Scientist: An arginine on one of the target's strands meets acidic side chains from our starting minibinder. The target is large ribosomal subunit protein uL5 from Neorickettsia.

Target sequence: MLESEYHKSALARVMKEVGVDSPVKAPRFEKVCLSVGLGGASSDSKLLASAVEDLSLIAGQKAVVTVAKKSISSFKLRKGFPVGCRVTLRKRRMFDFINRLLYMALPDQKDFKGFTMRNFDGHGNMAFGLTEHIVFPEVDFDKTYRIIGMNVVVVTTASTDQLARILLSCYGFPFRD

Starting binder: MISREEARKVARELLEEAREKAKKEGFEKITPGQYILAWLDFAEQLQSAGVDPQEIFEIMQEVRREMEEEEKNQ

Predicted starting complex, target first:
């Protein structure tokens, strides 16, 4: 209900700014991917388990363990060994996370001054990092095993970064340029 | 721990792998899904090596721009 009215208002703004007359022509959010990389994940099972639990709490669905795709000797990283965890959010859970990100987590991020076009991948997707996952209220500072950084990727159906910026801006993402 | 130059080398390898995969699937460019996989794989591996998440995507963007400039000049 509330999510539906939020979408209707934001969608109307997107359509107007993009200049399309149909909702199906407007860019939309596809998914949000959250991930954490953990130094020592293969040797500290408690760290890995804690990170999976914390990320699952933030996401509202269970995160999965990820493994290294390449062996990198300078990292002491071997292909196939645990490197972190990841979760993909879609639909309602995605928008619930976006609201918490925009209105709870980002305001608590000291060094955050807004997004720029440098955050986009050239194909209409945006990525950024958070230094401390405790900016989310789901994580209890007193109970977490370790304060960890996390990575956020926002995937859209926009064909260009300019269209993606319009979409994100209409949904409340702060841009400083 | 890891140098920025080494991090850039890893980023390039991951993006080149994504480009190769796109070509095998009949695309001339990296698909959006393949970019996302490269971004996530890169971020997790560099973060595990101690790179600050705020720097990871800057490195990725630098490498992406370099690769695009090279394609433009071919």
């Amino acid at each position: 209900m509330l999510e539906s009215e939020y979408h209707k208002s934001a969608l109307a703004r997107v359509m107007k700014e993009v200049g399309v007359d149909s909702p199906v022509k407007a860019p939309r959010f596809e998914k949000v991917c959250l991930s954490v990389g953990l130094g020592g994940a293969s040797s500290d099972s408690k760290l890995l388990a804690s990170a999976v639990e914390d990320l699952s709490l933030i996401a509202g669905q269970k995160a999965v363990v990820t493994v290294a795709k390449k062996s990198i000797s300078s990292f002491k990283l071997r292909k196939g060994f645990p490197v972190g965890c990841r979760v993909t959010l879609r639909k309602r859970r995605m928008f619930d996370f976006i609201n918490r990100l925009l209105y709870m987590a980002l305001p608590d991020q000291k060094d955050f001054k807004g997004f720029t076009m440098r955050n986009f991948d050239g194909h209409g997707n945006m990525a950024f990092g958070l230094t401390e996952h405790i900016v989310f209220p789901e994580v209890d500072f007193d109970k977490t095993y370790r304060i960890i950084g996390m990575n956020v990727v926002v995937v859209t159906t926009a064909s260009t970064d300019q269209l993606a910026r319009i979409l994100l801006s209409c949904y409340g993402f702060p841009f400083r340029d | 721990m890891i140098s920025r130059e080494e991090a850039r080398k890893v980023a390039r390898e991951l993006l080149e792998e994504a480009r190769e995969k796109a070509k095998k699937e009949g695309f001339e460019k990296i698909t959006p899904g393949q970019y996302i996989l490269a971004w996530l794989d890169f971020a997790e591996q560099l973060q595990s090596a101690g790179v600050d998440p705020q720097e990871i995507f800057e490195i990725m963007q630098e490498v992406r721009r370099e690769m695009e400039e090279e394609e433009k000049n071919q």

Colleague: That is the target's R86, paired with binder D41 and E44. All structures and binding effects here are computed estimates, still needing experimental confirmation.

Scientist: In the binder, are I to D at position 36, Q to M at 45 and Q to R at 47 neutral for binding?

Colleague: No, they are predicted to be very detrimental. No reliable pose emerges. I36 originally rests on target V153 and V155, probably a poor place for a charge, and Q47 hydrogen-bonds to target G37, G149 and N151. The starting binder remains the parent sequence.

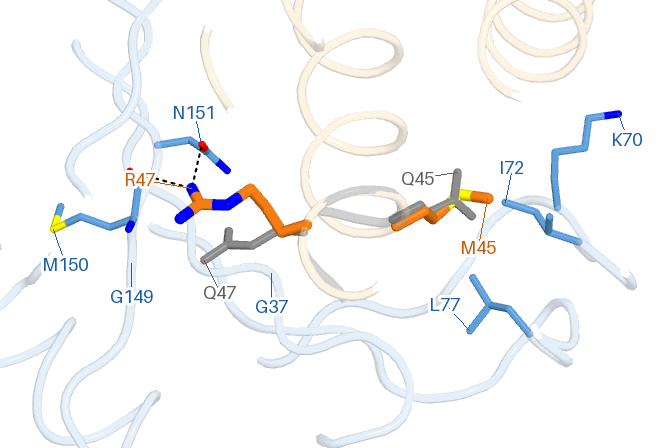
Substitutions at 45 and 47 near target G37, L77 and N151, with old side chains gray, new ones orange and target residues blue. These views use one predicted model apiece and draw its polar contacts as dashes; only those that persist from model to model count as bonds in the text.

Scientist: Is the variant with Q to F at position 47 and Q to S at 61 stronger or weaker?

Colleague: Much weaker in the prediction, again without a trustworthy pose. Both glutamines hydrogen-bond to target backbone; phenylalanine's ring cannot, and serine may be too short.

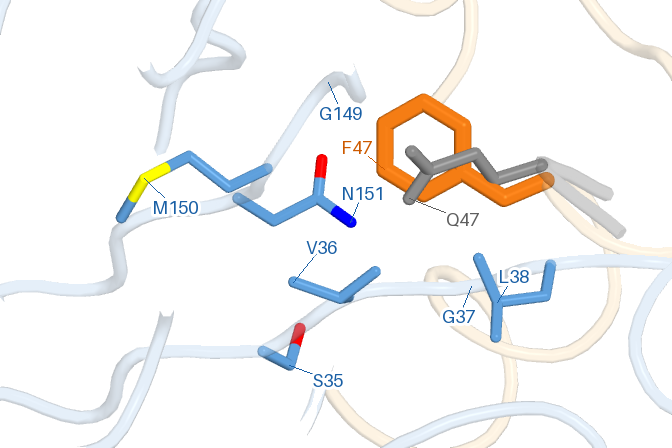
Q to F at position 47, near target G37, G149 and N151.

Scientist: Should L to I at position 40, F to L at 57 and R to K at 64 go into affinity maturation?

Colleague: No, they seem to undermine modelled binding. I40 loses target V153, and L57 trades target A127, F128 and N151 for N119. Reduced packing may outweigh K64's new hydrogen bond to target D121.

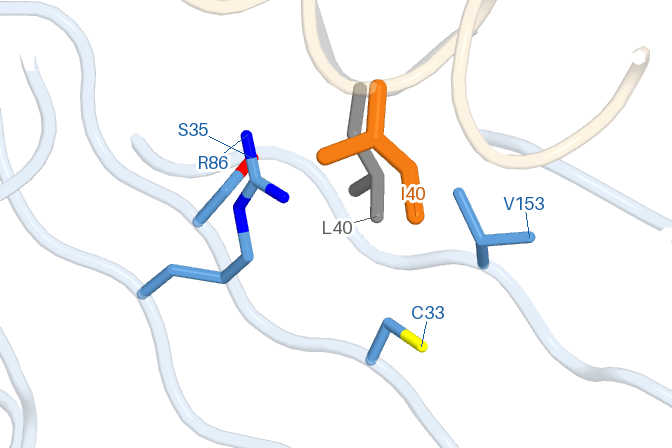
L to I at position 40, near target C33, R86 and V153.

Scientist: Are L to F at position 14 and Q to F at 61 neutral?

Colleague: No, they are predicted to be beneficial, and this becomes the parent sequence. F14 reaches target K70, where leucine has no steady contact. F61 gives up backbone hydrogen bonds but lies against target N119, F120, D121 and A127. Either ring's added packing could explain the gain.

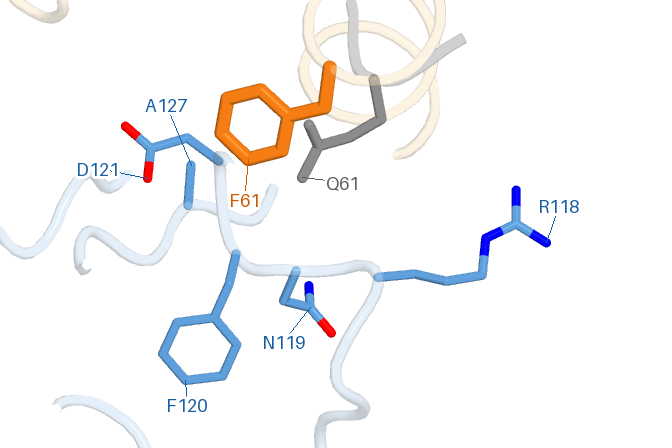
Q to F at position 61, near target N119, F120, D121 and A127.

Scientist: With S to L at position 48 and E to Y at 58, stronger or weaker?

Colleague: Weaker, as modelled. L48 adds target V83 and Y58 leans on target R118, but binder Q45 loses its hydrogen bond to target K69's backbone, perhaps the greater cost.

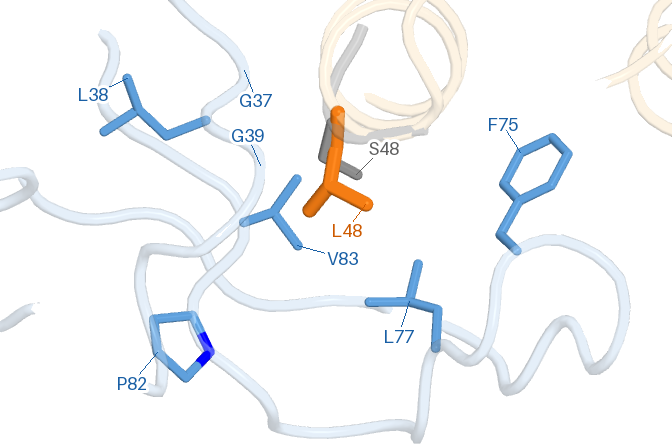
S to L at position 48, near target L38 and V83.

Scientist: Should we take forward S to L at position 48, P to Q at 53 and Q to S at 54?

Colleague: No, predicted binding falls sharply. L48 again reaches target V83, and Q53 gains hydrogen bonds to target M150 and N151, while S54 loses the one to target T131. The contacts hardly explain so large a drop.

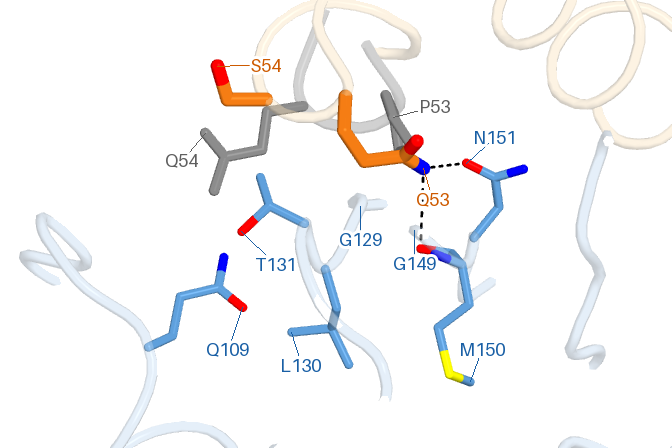
Substitutions at 53 and 54, near target T131, M150 and N151.

Scientist: Are V to I at position 10 and R to E at 65 neutral?

Colleague: No, they are computed to be detrimental. I10 keeps target I72 but loses F75, and E65 lacks even arginine's marginal contact. Binder F61 also slips off target D121 and A127, which may matter.

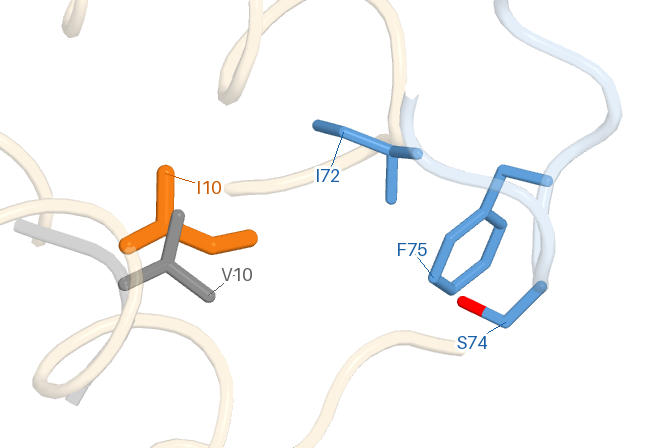
V to I at position 10, near target I72 and F75.

Scientist: Stronger or weaker with Q to M at position 45, Q to A at 47 and F to R at 61?

Colleague: Predicted to be far weaker. M45 packs more widely but cannot replace glutamine's hydrogen bonds to the backbone of target K69 and K70. A47 loses its hydrogen bonds too, and R61 abandons the ring's patch for target R118.

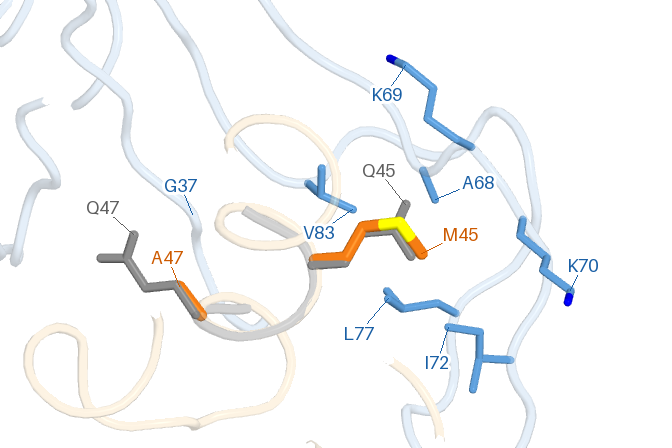
Substitutions at 45 and 47, near target G37, K69 and K70.

Scientist: Should P to N at position 32, Y to F at 35 and A to V at 49 go forward?

Colleague: Yes, they seem to boost computed binding, giving a new parent sequence. N32 grazes target H123 and N125, and F35 meets target D121, where neither predecessor has steady contact. V49 keeps target F75, perhaps fitting its ring more snugly. The credit can't be divided.

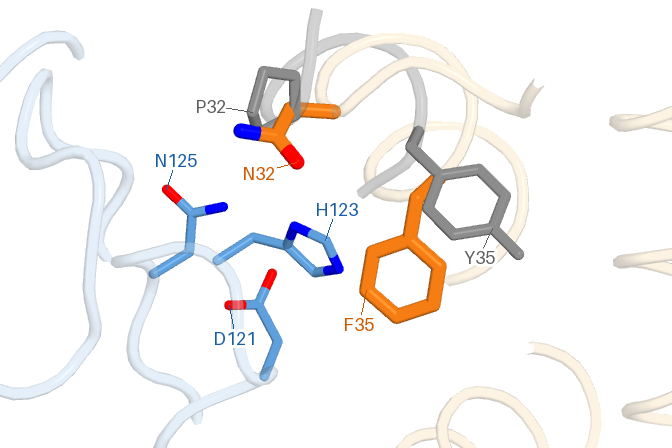
Substitutions at 32 and 35, near target D121, H123 and N125.

Scientist: Are P to M at position 53, I to G at 56 and F to R at 61 neutral?

Colleague: No, the prediction is strongly detrimental. M53 trades target G129, G149 and M150 for N151. R61 hydrogen-bonds to target backbone but loses most of the ring's packing, and glycine may loosen the binder's helix.

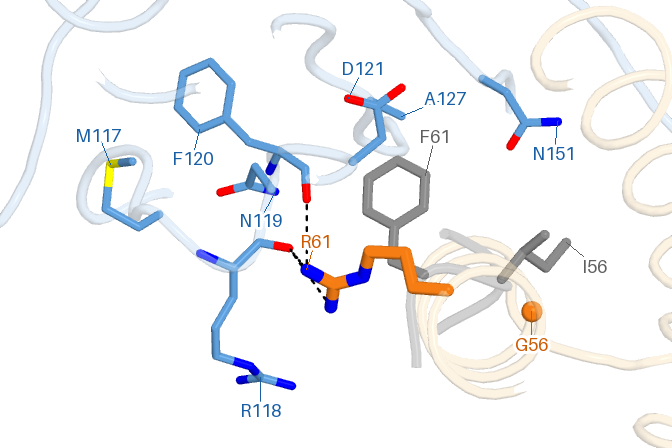
Substitutions at 56 and 61, near target R118, F120 and N151.

Scientist: Stronger or weaker with E to Q at position 17, L to M at 40 and R to P at 65?

Colleague: Weaker, by prediction. Neutral Q17 forfeits the salt bridge to target K70, while M40 keeps leucine's partners. P65 loses a hydrogen bond to target F120 and may kink the helix.

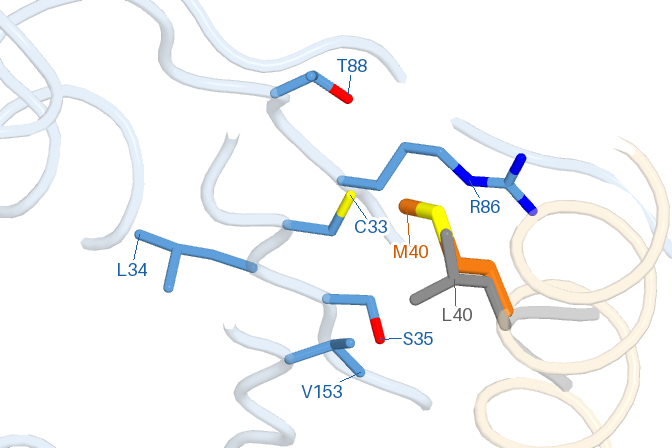
L to M at position 40, near target C33 and R86.

Scientist: Should Q to M at position 45 and S to M at 48 go into maturation?

Colleague: No, they are expected to undermine binding. Both methionines reach target F75 and L77, but the hydrogen bond from position 45 to target K69 disappears. Extra hydrophobic contact apparently doesn't compensate.

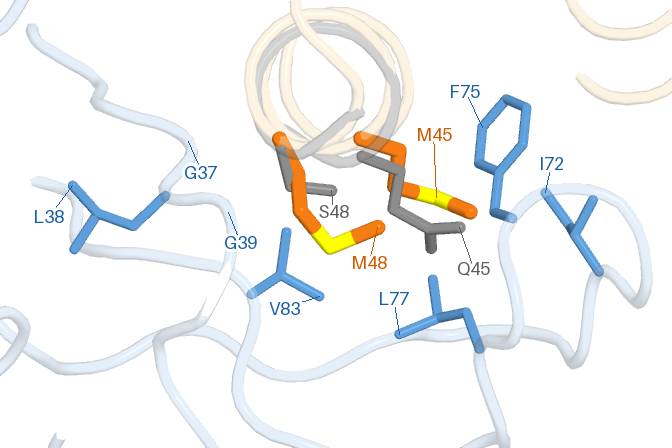
Methionines at 45 and 48, near target F75, L77 and V83.

Scientist: Are E to L at position 44, Q to W at 45 and S to N at 48 neutral?

Colleague: No, they are predicted to be severely detrimental, with no dependable pose. Leucine cannot reproduce E44's salt bridge to target R86 or hydrogen bond to target T66, and tryptophan may crowd the interface.

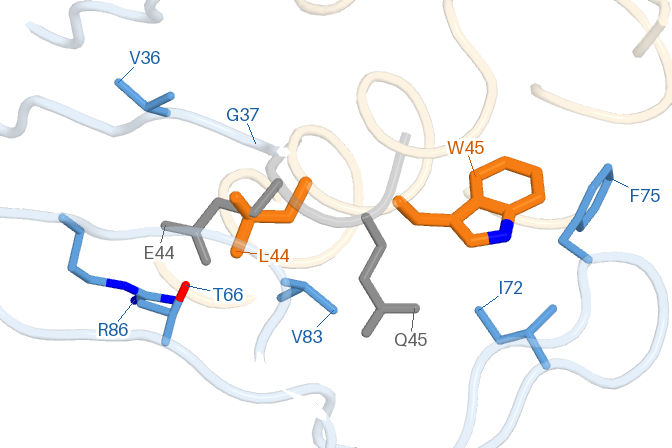
Substitutions at 44 and 45, near target T66, F75 and R86.

Scientist: Stronger or weaker with E to W at position 13, S to Y at 48 and R to Q at 64?

Colleague: Weaker in the model. W13 gains target K70 and I72, and Y48 adds target G39, L77 and V83. But Q64 swaps the salt bridge with target D121 for a backbone hydrogen bond, possibly a poor exchange.

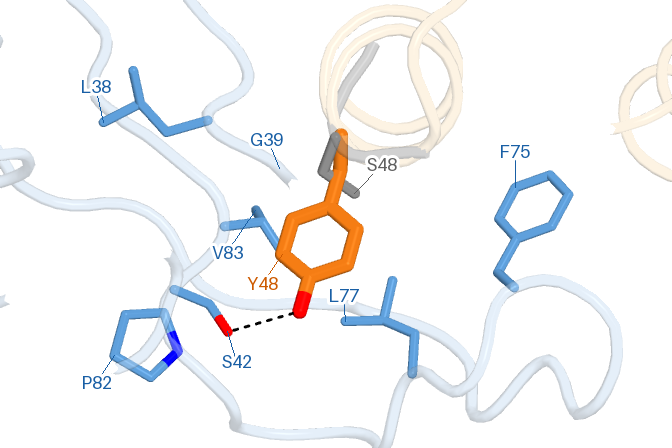
S to Y at position 48, near target G39, L77 and V83.

Scientist: Should we adopt L to G at position 40, D to R at 41 and Q to M at 47?

Colleague: No, predicted binding suffers badly. G40 sheds the packing against target C33, R41 replaces a salt bridge with likely repulsion near target K69 and R86, and M47 packs without glutamine's hydrogen bonds.

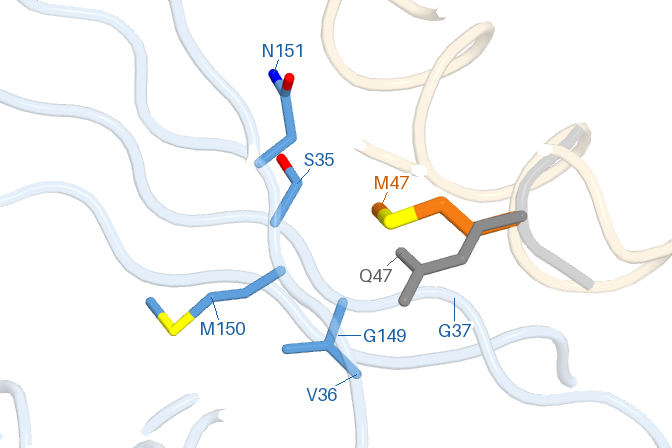
Q to M at position 47, near target V36, G37 and M150.

Scientist: Are V to I at position 10, E to D at 17 and W to L at 39 neutral?

Colleague: No, they are computed to be beneficial, so this becomes the parent sequence. I10 keeps target I72, D17 keeps the salt bridge to target K70, and L39 keeps target V153 while releasing A127. The smaller leucine may help the binder settle, as its F57 gains target N151. I10 also appears in a weaker variant, so its own effect is unclear.

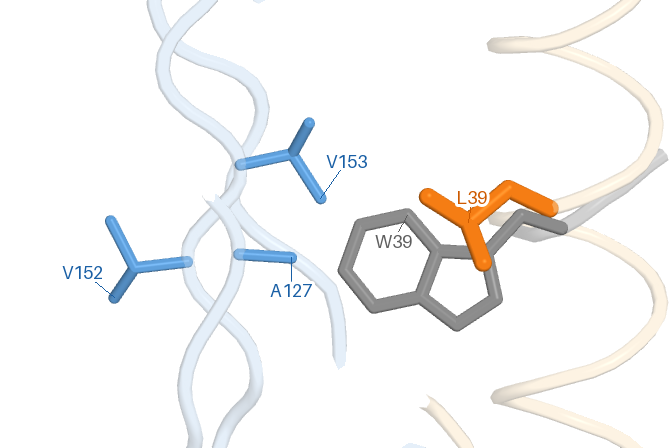
W to L at position 39, near target A127 and V153.

Scientist: Stronger or weaker with K to L at position 29, Q to M at 45 and S to M at 48?

Colleague: Much weaker, as predicted. Position 29 has no steady contact either way. M48 spreads onto target L77 and V83, but M45 loses the backbone hydrogen bonds to target K69 and K70, echoing the earlier methionine variants.

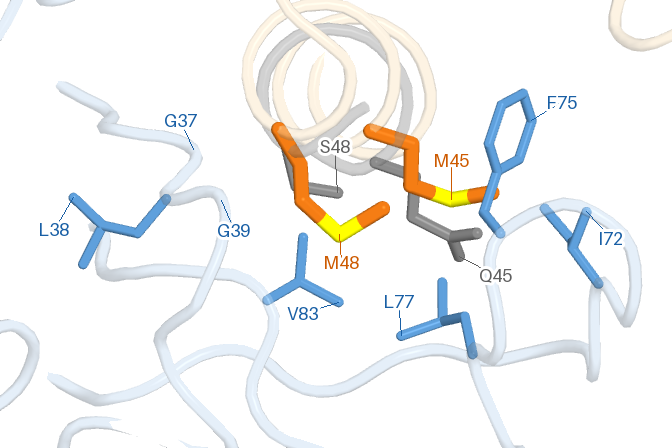
Methionines at 45 and 48, near target I72, L77 and V83.

Scientist: Should F to R at position 35, D to Y at 41 and Q to H at 47 go forward?

Colleague: No, they seem to lower modelled binding. R35 moves from target D121 to H123. Y41 gains backbone hydrogen bonds but loses salt bridges to target K69 and R86. H47 still hydrogen-bonds to target G37 and N151, though not G149.

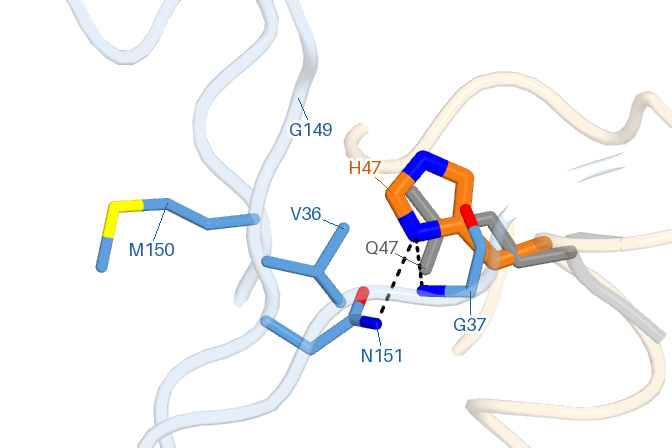
Q to H at position 47, near target G37, G149 and N151.

Scientist: Which design is best overall?

Colleague: The last parent sequence, with a confidently modelled interface and far better predicted binding than the start: MISREEARKIAREFLEDAREKAKKEGFEKITNGQFILALLDFAEQLQSVGVDPQEIFEIMFEVRREMEEEEKNQ

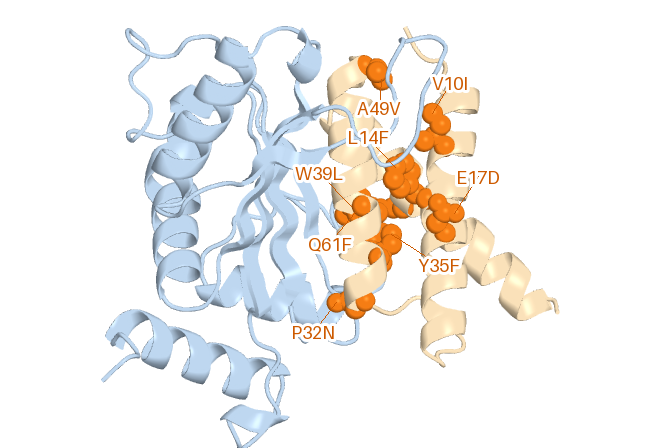
The final complex, with the target pale blue, the binder pale orange and substituted side chains as orange spheres.

Scientist: What does this target want from a binder?

Colleague: The predictions favor a polar core on the binder's second helix: acidic D41 and E44 facing target R86, Q45 hydrogen-bonding to the backbone of target K69 and K70, and Q47 to target G37, G149 and N151. Around it they favor aliphatic side chains at binder positions 36, 39 and 40 against the target's strands and at 10 and 49 against its I72 and F75, with phenylalanines at 14, 35, 57 and 61. At the edges, they favor an acid at 17 for target K70 and arginine at 64 for target D121.

Substitutions come in groups, so individual roles are inferred. Still, the predictions argue against replacing Q45 or Q47, enlarging S48, removing the central acids, putting arginine at 61, or introducing glycine or proline within the helices. Added hydrophobic contact looks most useful when the polar core stays intact.